The starting design was a 66-residue minibinder whose two helices lay against a bacterial DUF721 domain-containing protein. All structures here were modeled, and every binding outcome was a prediction from those models, not a measurement.

Target sequence: MRSLRELLERAAPPGVLEAARVLQAWEKVAGEDGLRADAEYRSGRLVLSASTSADAQELALRSESLRRRVNQHLGAEVVRELRVRSGTAR

Starting binder sequence: SEEELERRLINMAKQLLALMEVAEEYAEEYGEEDPKVLSIIMKAFKKRMKKFMKAYEEYKEEKKNQ

The two are predicted to dock like this:
């Protein structure tokens, strides 16, 4: 197990691995609450895209709580900003 | 494109992290006394890691041509 972790950490570009870890943590938080949203991450910003305006509003109301829970799974303050958008056209 | 390749790398890294987590859970619960299941997970990890390295080489080539 330790060798797999080391191999991945040495091979992956730092930004790619950080994004993968954030998105994995988001999937865990989303699963706990039964939430659905596409997620993108770059440089401390996690962007959630909900399929409906009602879902987007719910996520936005919870945004600080969700951000903290994602960071709890990561063990550090990695996500500094969480944004929510409605992805009706995307 | 560079953005498309980067997204693929992120998705592949997520899959590698998930396999690592499953392997850790199996090793913790059953120890290393049951090599069949752990061997299957490790084989899947190695296969995906090779694909990840190939995709990373493509990403580096795309970045040079930008």
């Amino acid at each position: 197990m330790r060798s797999l972790r080391e191999l991945l950490e040495r091979a992956a570009p730092p930004g790619v691995l950080e994004a993968a870890r954030v998105l994995q943590a988001w999937e865990k938080v989303a699963g706990e609450d039964g939430l659905r949203a596409d997620a993108e991450y770059r440089s401390g910003r996690l962007v959630l895209s909900a399929s409906t305006s009602a879902d987007a509003q719910e996520l936005a109301l919870r945004s600080e709580s969700l951000r903290r829970r994602v960071n709890q799974h990561l063990g550090a303050e990695v996500v500094r900003e969480l944004r929510v958008r409605s992805g009706t056209a995307r | 494109s560079e953005e498309e390749l980067e997204r693929r790398l992120i998705n592949m890294a997520k899959q590698l992290l998930a396999l690592m987590e499953v392997a850790e859970e199996y090793a913790e619960e059953y120890g290393e006394e049951d090599p069949k299941v752990l061997s299957i997970i490790m084989k899947a990890f190695k296969k995906r890691m090779k694909k990840f390295m190939k995709a990373y080489e493509e990403y580096k080539e795309e970045k040079k041509n930008q």

On binder helix 1, L9, I10, L16 and L17 covered a largely nonpolar surface around target L8, V16, A19 and A20. Binder E6, K14, E21 and E24 formed salt bridges with target R42, E27, K28 and R5, respectively. Helix 2 followed the target's N-terminal helix and the loop after it, placing M42 and F45 on target L4, M49 on L7 and L8, F52 on A12 and V16, and Y56 on P13.

## Candidate 1

L9I, E24A, M42L and F45G in the binder, compared with the starting design, produced much looser predicted binding. The binder could not be placed reliably, so its new contacts were unknown. Alanine could not keep the salt bridge from binder E24 to target R5, and glycine removed a ring from target L4 while possibly weakening helix 2, but no single change could be blamed.

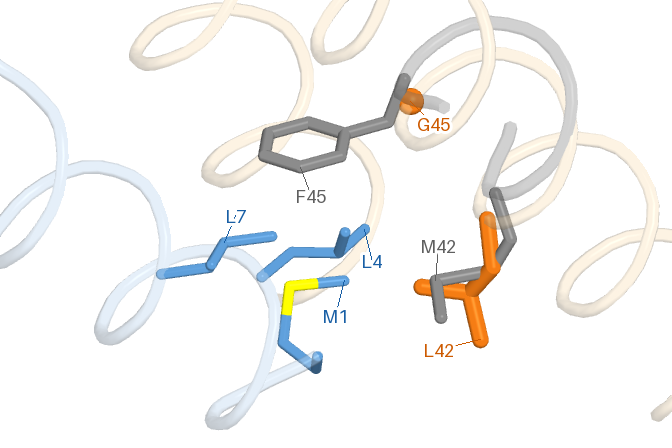
M42L and F45G near target M1, L4 and L7, with old side chains in gray, new ones in orange and target residues in blue. Each close-up shows one of several predicted models, with close polar atoms joined by dashes; only those that persist from model to model count as bonds in the text.

## Candidate 2

All told, the E6D variant was predicted to bind the target far more weakly than the starting design. The shorter acid on helix 1 still paired with target R42. Elsewhere, binder F52 gained target P13 and binder A23 lost target M1. These small shifts did not explain so large a decline.

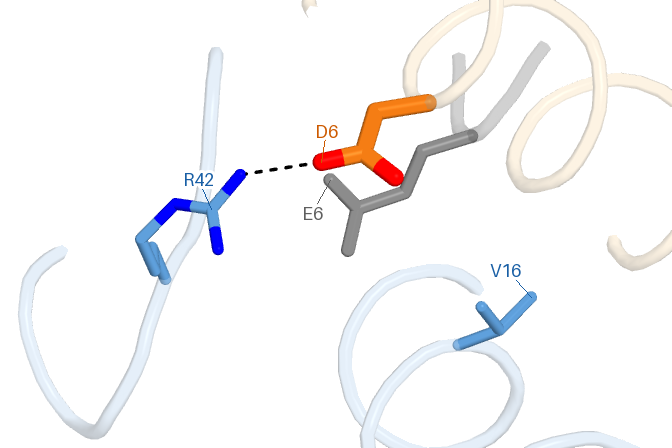
E6D beside target V16 and R42.

## Candidate 3

The F52I change seemed to hurt predicted binding badly. The phenylalanine had reached from helix 2 to target A12 and V16, whereas isoleucine made no lasting contact, probably because it was too short to span the gap. Among other shifts, binder L17 lost its contact with target L8.

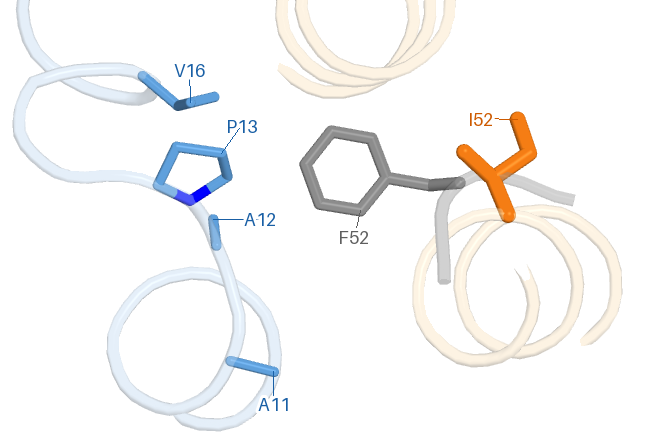
F52I with target A11, A12, P13 and V16.

## Candidate 4

Introducing I10K gave a steep decline in predicted binding. On helix 1, isoleucine had covered target V16, A19 and A20. Lysine kept only A19 and added a hydrogen bond to the backbone of target Y41. That bond probably did not repay the cost of putting a long, charged side chain on a nonpolar patch.

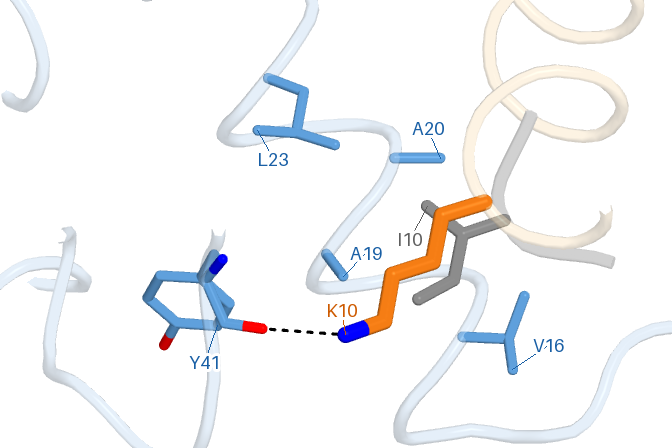
I10K among target V16, A19, A20, L23 and Y41.

## Candidate 5

M49W, compared with the starting design, produced looser modeled binding. Tryptophan on helix 2 kept the contacts with target L7 and L8 and extended to A11, which binder M53 then lost. The rigid ring may have displaced a neighbor where flexible methionine had fitted alongside it.

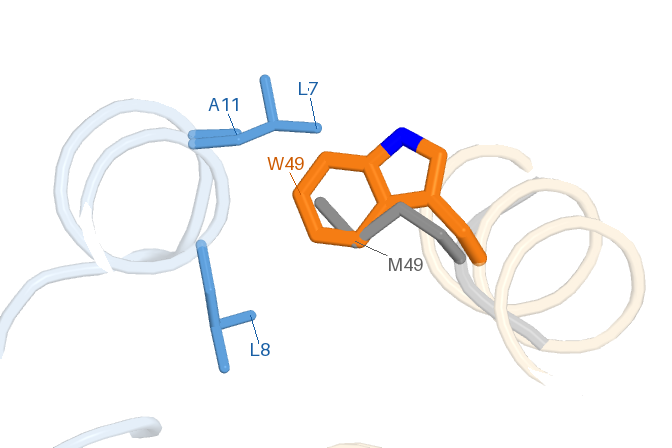
M49W against target L7, L8 and A11.

## Candidate 6

Overall, the M42E variant was predicted to bind more strongly, and it became the best design so far. Glutamate on helix 2 rested on target L4 as methionine had, while binder M20 gained target L8 and binder E24 lost target M1. Its carbon stem may have preserved the packing while its charge faced water, but no new salt bridge explained the gain.

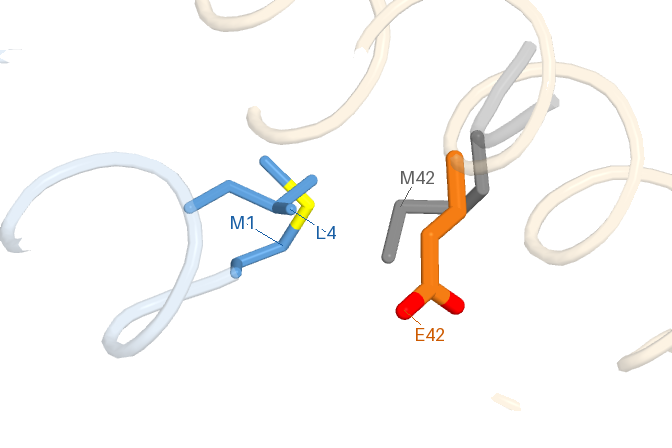
M42E next to target M1 and L4.

## Candidate 7

Added to the M42E design, L9F, A13S, A18R and M53F seemed to hurt predicted binding severely. The model gave no dependable arrangement of the complex. Binder L9 had touched target V16 and binder M53 target A11, while both alanines had only grazed the target. Larger side chains may have crowded these sites, though their effects could not be separated.

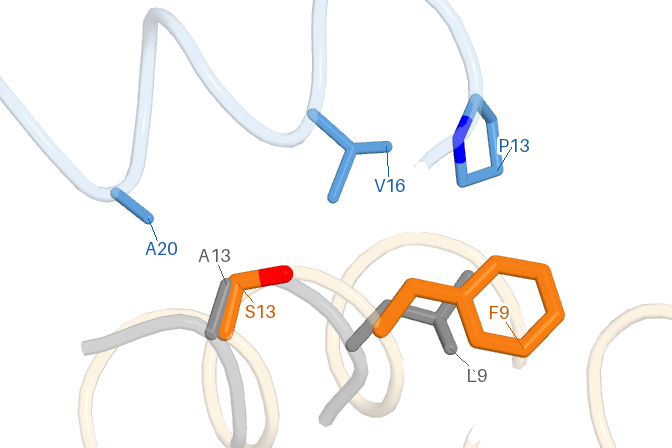
L9F and A13S near target P13, V16 and A20.

## Candidate 8

Introducing L16F, A23M, F45K and M49V brought a large decline in expected binding. The binder's position became too uncertain to assign contacts. The original residues had together covered target M1, L4, L7 and L8, so reshaping them all and adding a charge plausibly spoiled the fit to that hydrophobic stretch.

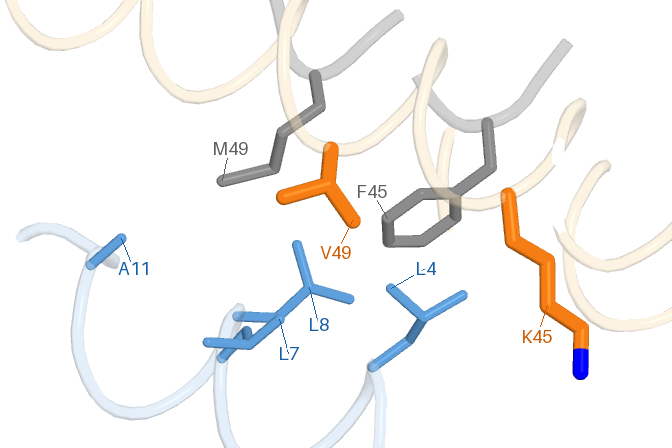
M49V and F45K with target L4, L7, L8 and A11.

## Candidate 9

K14R, L17E, A23V and F52L, compared with the best design so far, produced far looser predicted binding. Arginine kept the salt bridge to target E27, and valine stayed on target M1. Binder E17 lost target A20 and brought a charge beside target L8 and L17, while binder L52 kept target A12 but lost P13 and V16. The charge and the missing ring were the likelier causes, though neither was isolated.

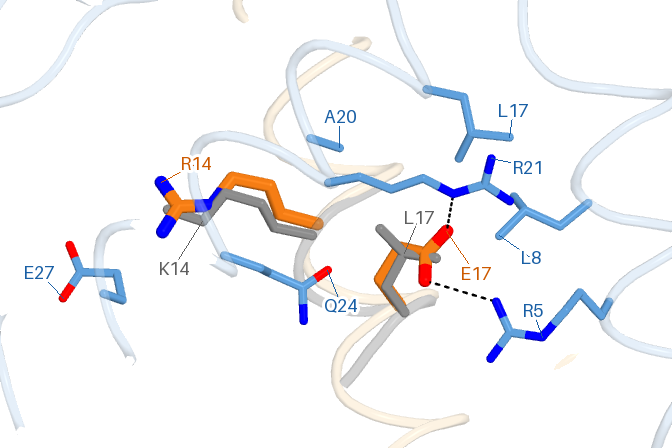
L17E and K14R among target L8, L17, A20, R21 and E27.

## Candidate 10

All told, the variant with A13G, K14R, E24G and F52V bound much more weakly in the prediction. No trustworthy placement emerged. Glycine could not retain the bridge from binder E24 to target R5, and valine had less reach than binder F52. Two new glycines might also have destabilized helix 1.

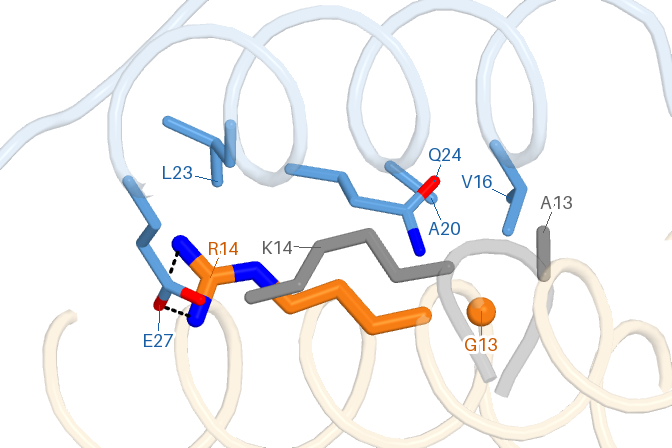
K14R and A13G near target V16, A20, L23, Q24 and E27.

## Candidate 11

Together, K14V, M49I, F52I and Y56M seemed to hurt computed binding greatly. Binder V14 stayed on target A20 and L23 but could not pair with E27. On helix 2, I49 moved from target L7 and L8 to L4, and I52 had no stable partner. Binder M56 added target L8 and A12, apparently too little to offset losses on both helices.

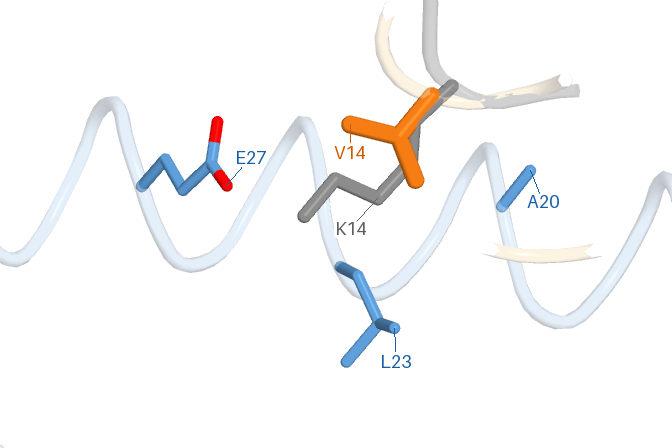
K14V beside target A20, L23 and E27.

## Candidate 12

Introducing R7K gave essentially no shift in predicted binding, and the change was not kept. Arginine on helix 1 had formed a salt bridge with target E40 in the M42E design, whereas lysine only brushed that residue. The bridge therefore appeared to contribute little.

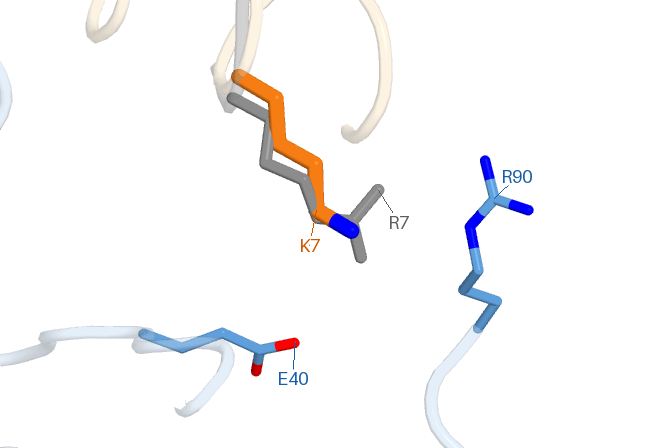
R7K with target E40 and R90.

## Candidate 13

M49W, this time compared with the M42E design, again produced looser predicted binding. Tryptophan once more touched target L7, L8 and A11 while binder M53 lost A11. The repeat suggested that extra bulk here merely took over a neighbor's contact.

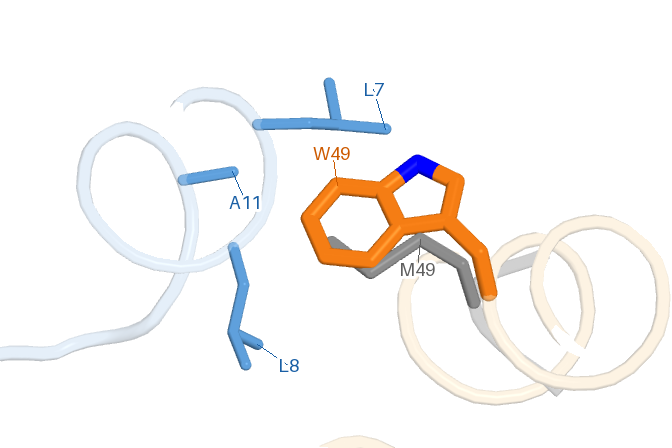
M49W alongside target L7, L8 and A11.

## Candidate 14

On balance, the Y56V variant was predicted to bind more strongly, and the change joined M42E in the best design so far. Valine, late in helix 2, still rested on target P13, which binder L9 now reached too. Binder F52 gained target L8 and A11 while leaving V16, and binder M20 and M53 lost target L8 and A11, respectively. The smaller side chain may have let the helices settle more comfortably around the target's loop.

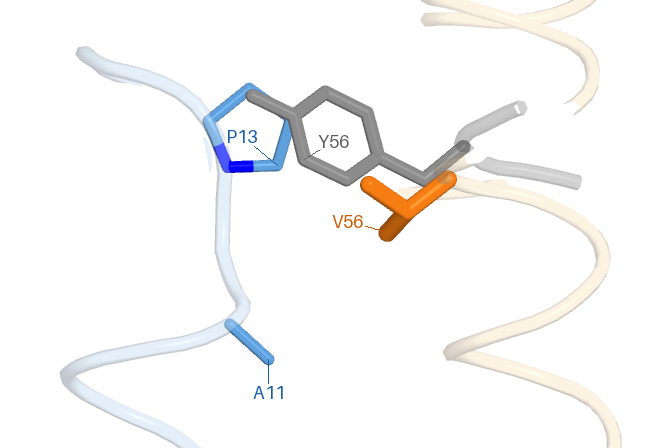
Y56V next to target A11 and P13.

## Candidate 15

The changes E6W, A13F, F45I and K46I seemed to hurt modeled binding sharply. Binder W6 traded the salt bridge for packing against target G15, V16 and R42. Binder F13 spread over target L8, E9, A12, V16, L17 and A20, while binder I10 lost target V16 and A20. On helix 2, I45 shifted from target L4 to M1 and I46 stayed on L4. The ring at position 13 may have acted as a wedge, though it was not tested alone.

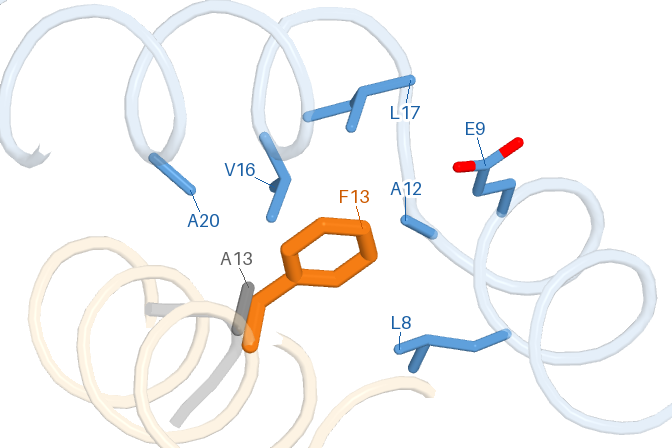
A13F among target L8, E9, A12, V16, L17 and A20.

## Candidate 16

Introducing R7Q left predicted binding about the same, and arginine was retained. Neither side chain held a persistent target contact in this background, consistent with a minor role for this helix 1 position.

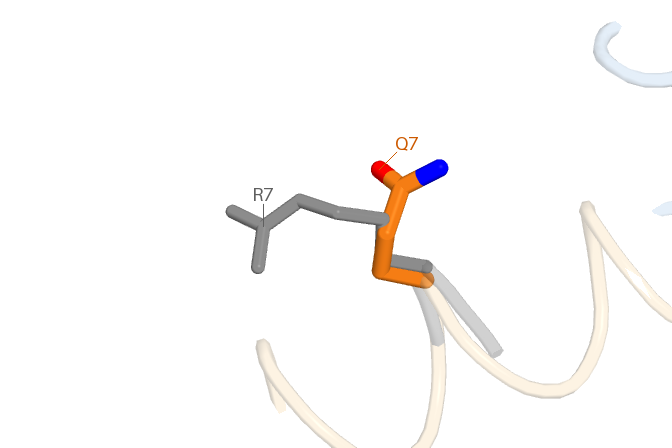
R7Q, with no target residue near enough to be drawn.

## Candidate 17

E6F, compared with the best design so far, produced roughly equivalent predicted binding and was not adopted. Phenylalanine gave up the salt bridge with target R42 and lay against target V16, which binder F52 also regained. The nonpolar contacts may have balanced the lost charge pair.

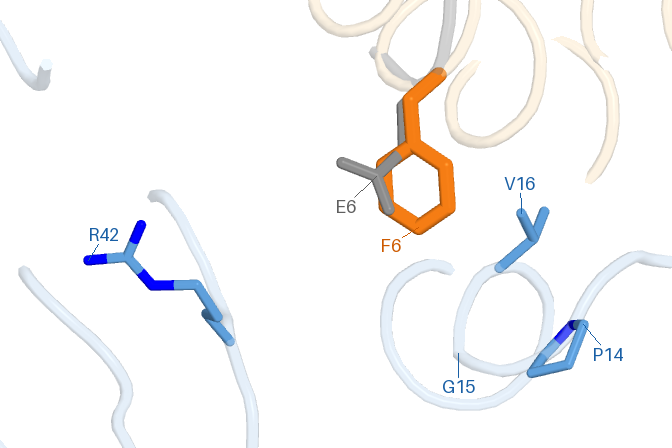
E6F near target P14, G15, V16 and R42.

## Candidate 18

All told, the variant with E6F, I10G, A18D and E21D was predicted to bind more strongly, and all four helix 1 changes were kept. Binder F6 lay on target G15, V16 and R42, and binder E2 took over the salt bridge to R42. Binder G10 only skimmed the patch isoleucine had covered, and binder L17 lost target L17 and R21.

Both new aspartates hydrogen-bonded to target Q24. Binder D21 paired with target R5 in place of K28, while binder D18 sat near the like charge of target E27. Since E6F alone had made little difference, the gain presumably needed at least one of the other changes. Glycine may have made room for the ring, but no variant isolated that effect.

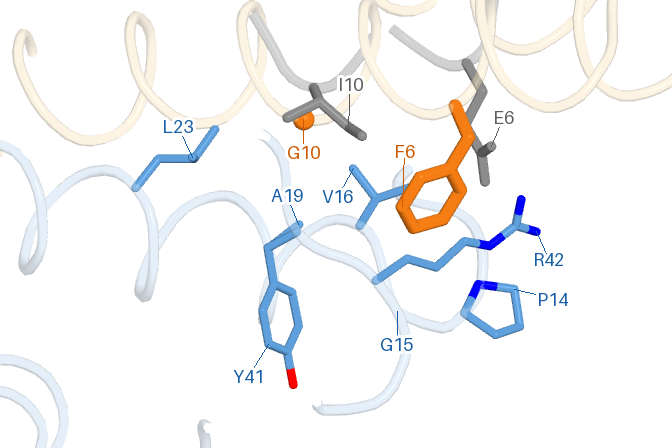
E6F and I10G with target G15, V16, A19, L23 and R42.

## The final design

The best design overall was candidate 18, carrying E6F, I10G, A18D, E21D, M42E and Y56V. It was predicted to bind far better than the starting design, and its interface was modeled with confidence.

Final binder sequence: SEEELFRRLGNMAKQLLDLMDVAEEYAEEYGEEDPKVLSIIEKAFKKRMKKFMKAVEEYKEEKKNQ

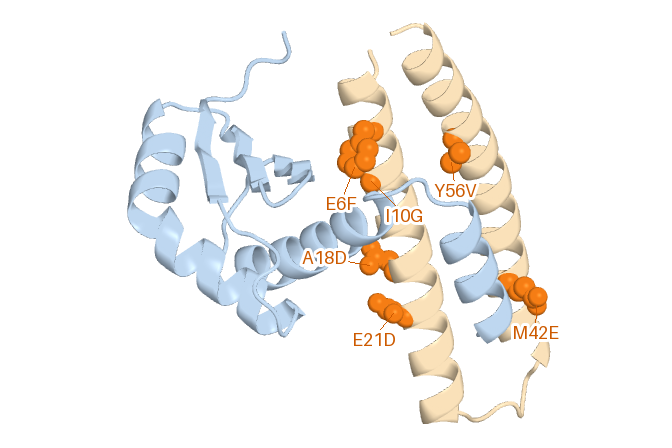
The whole final complex, with the target in pale blue, the binder in pale orange and side chains that differ from the start as orange spheres.

## What the target wanted from a binder

The predictions favored a hydrophobic core, with binder L9, L16, L17, M20, F45, M49 and F52 covering target L4, L7, L8 and the stretch from A11 to A20. Single changes favored phenylalanine over isoleucine at binder position 52, methionine over tryptophan at 49, valine over tyrosine at 56 and glutamate over methionine at 42.

Around that core, the best model paired binder K14 with target E27, binder D21 and E24 with target R5, and binder E2 with target R42, and it gave target Q24 hydrogen-bond partners. Binder position 7 accepted arginine, lysine or glutamine. Position 6 suited glutamate or phenylalanine but not aspartate, and glycine at 10 was supported only in combination.

The predictions argued against lysine at binder position 10 and, less certainly because the changes came in groups, against a charge at 17 or 45 or a large ring at 13. They favored side chains that fitted alongside their neighbors over ones that simply touched more of the target.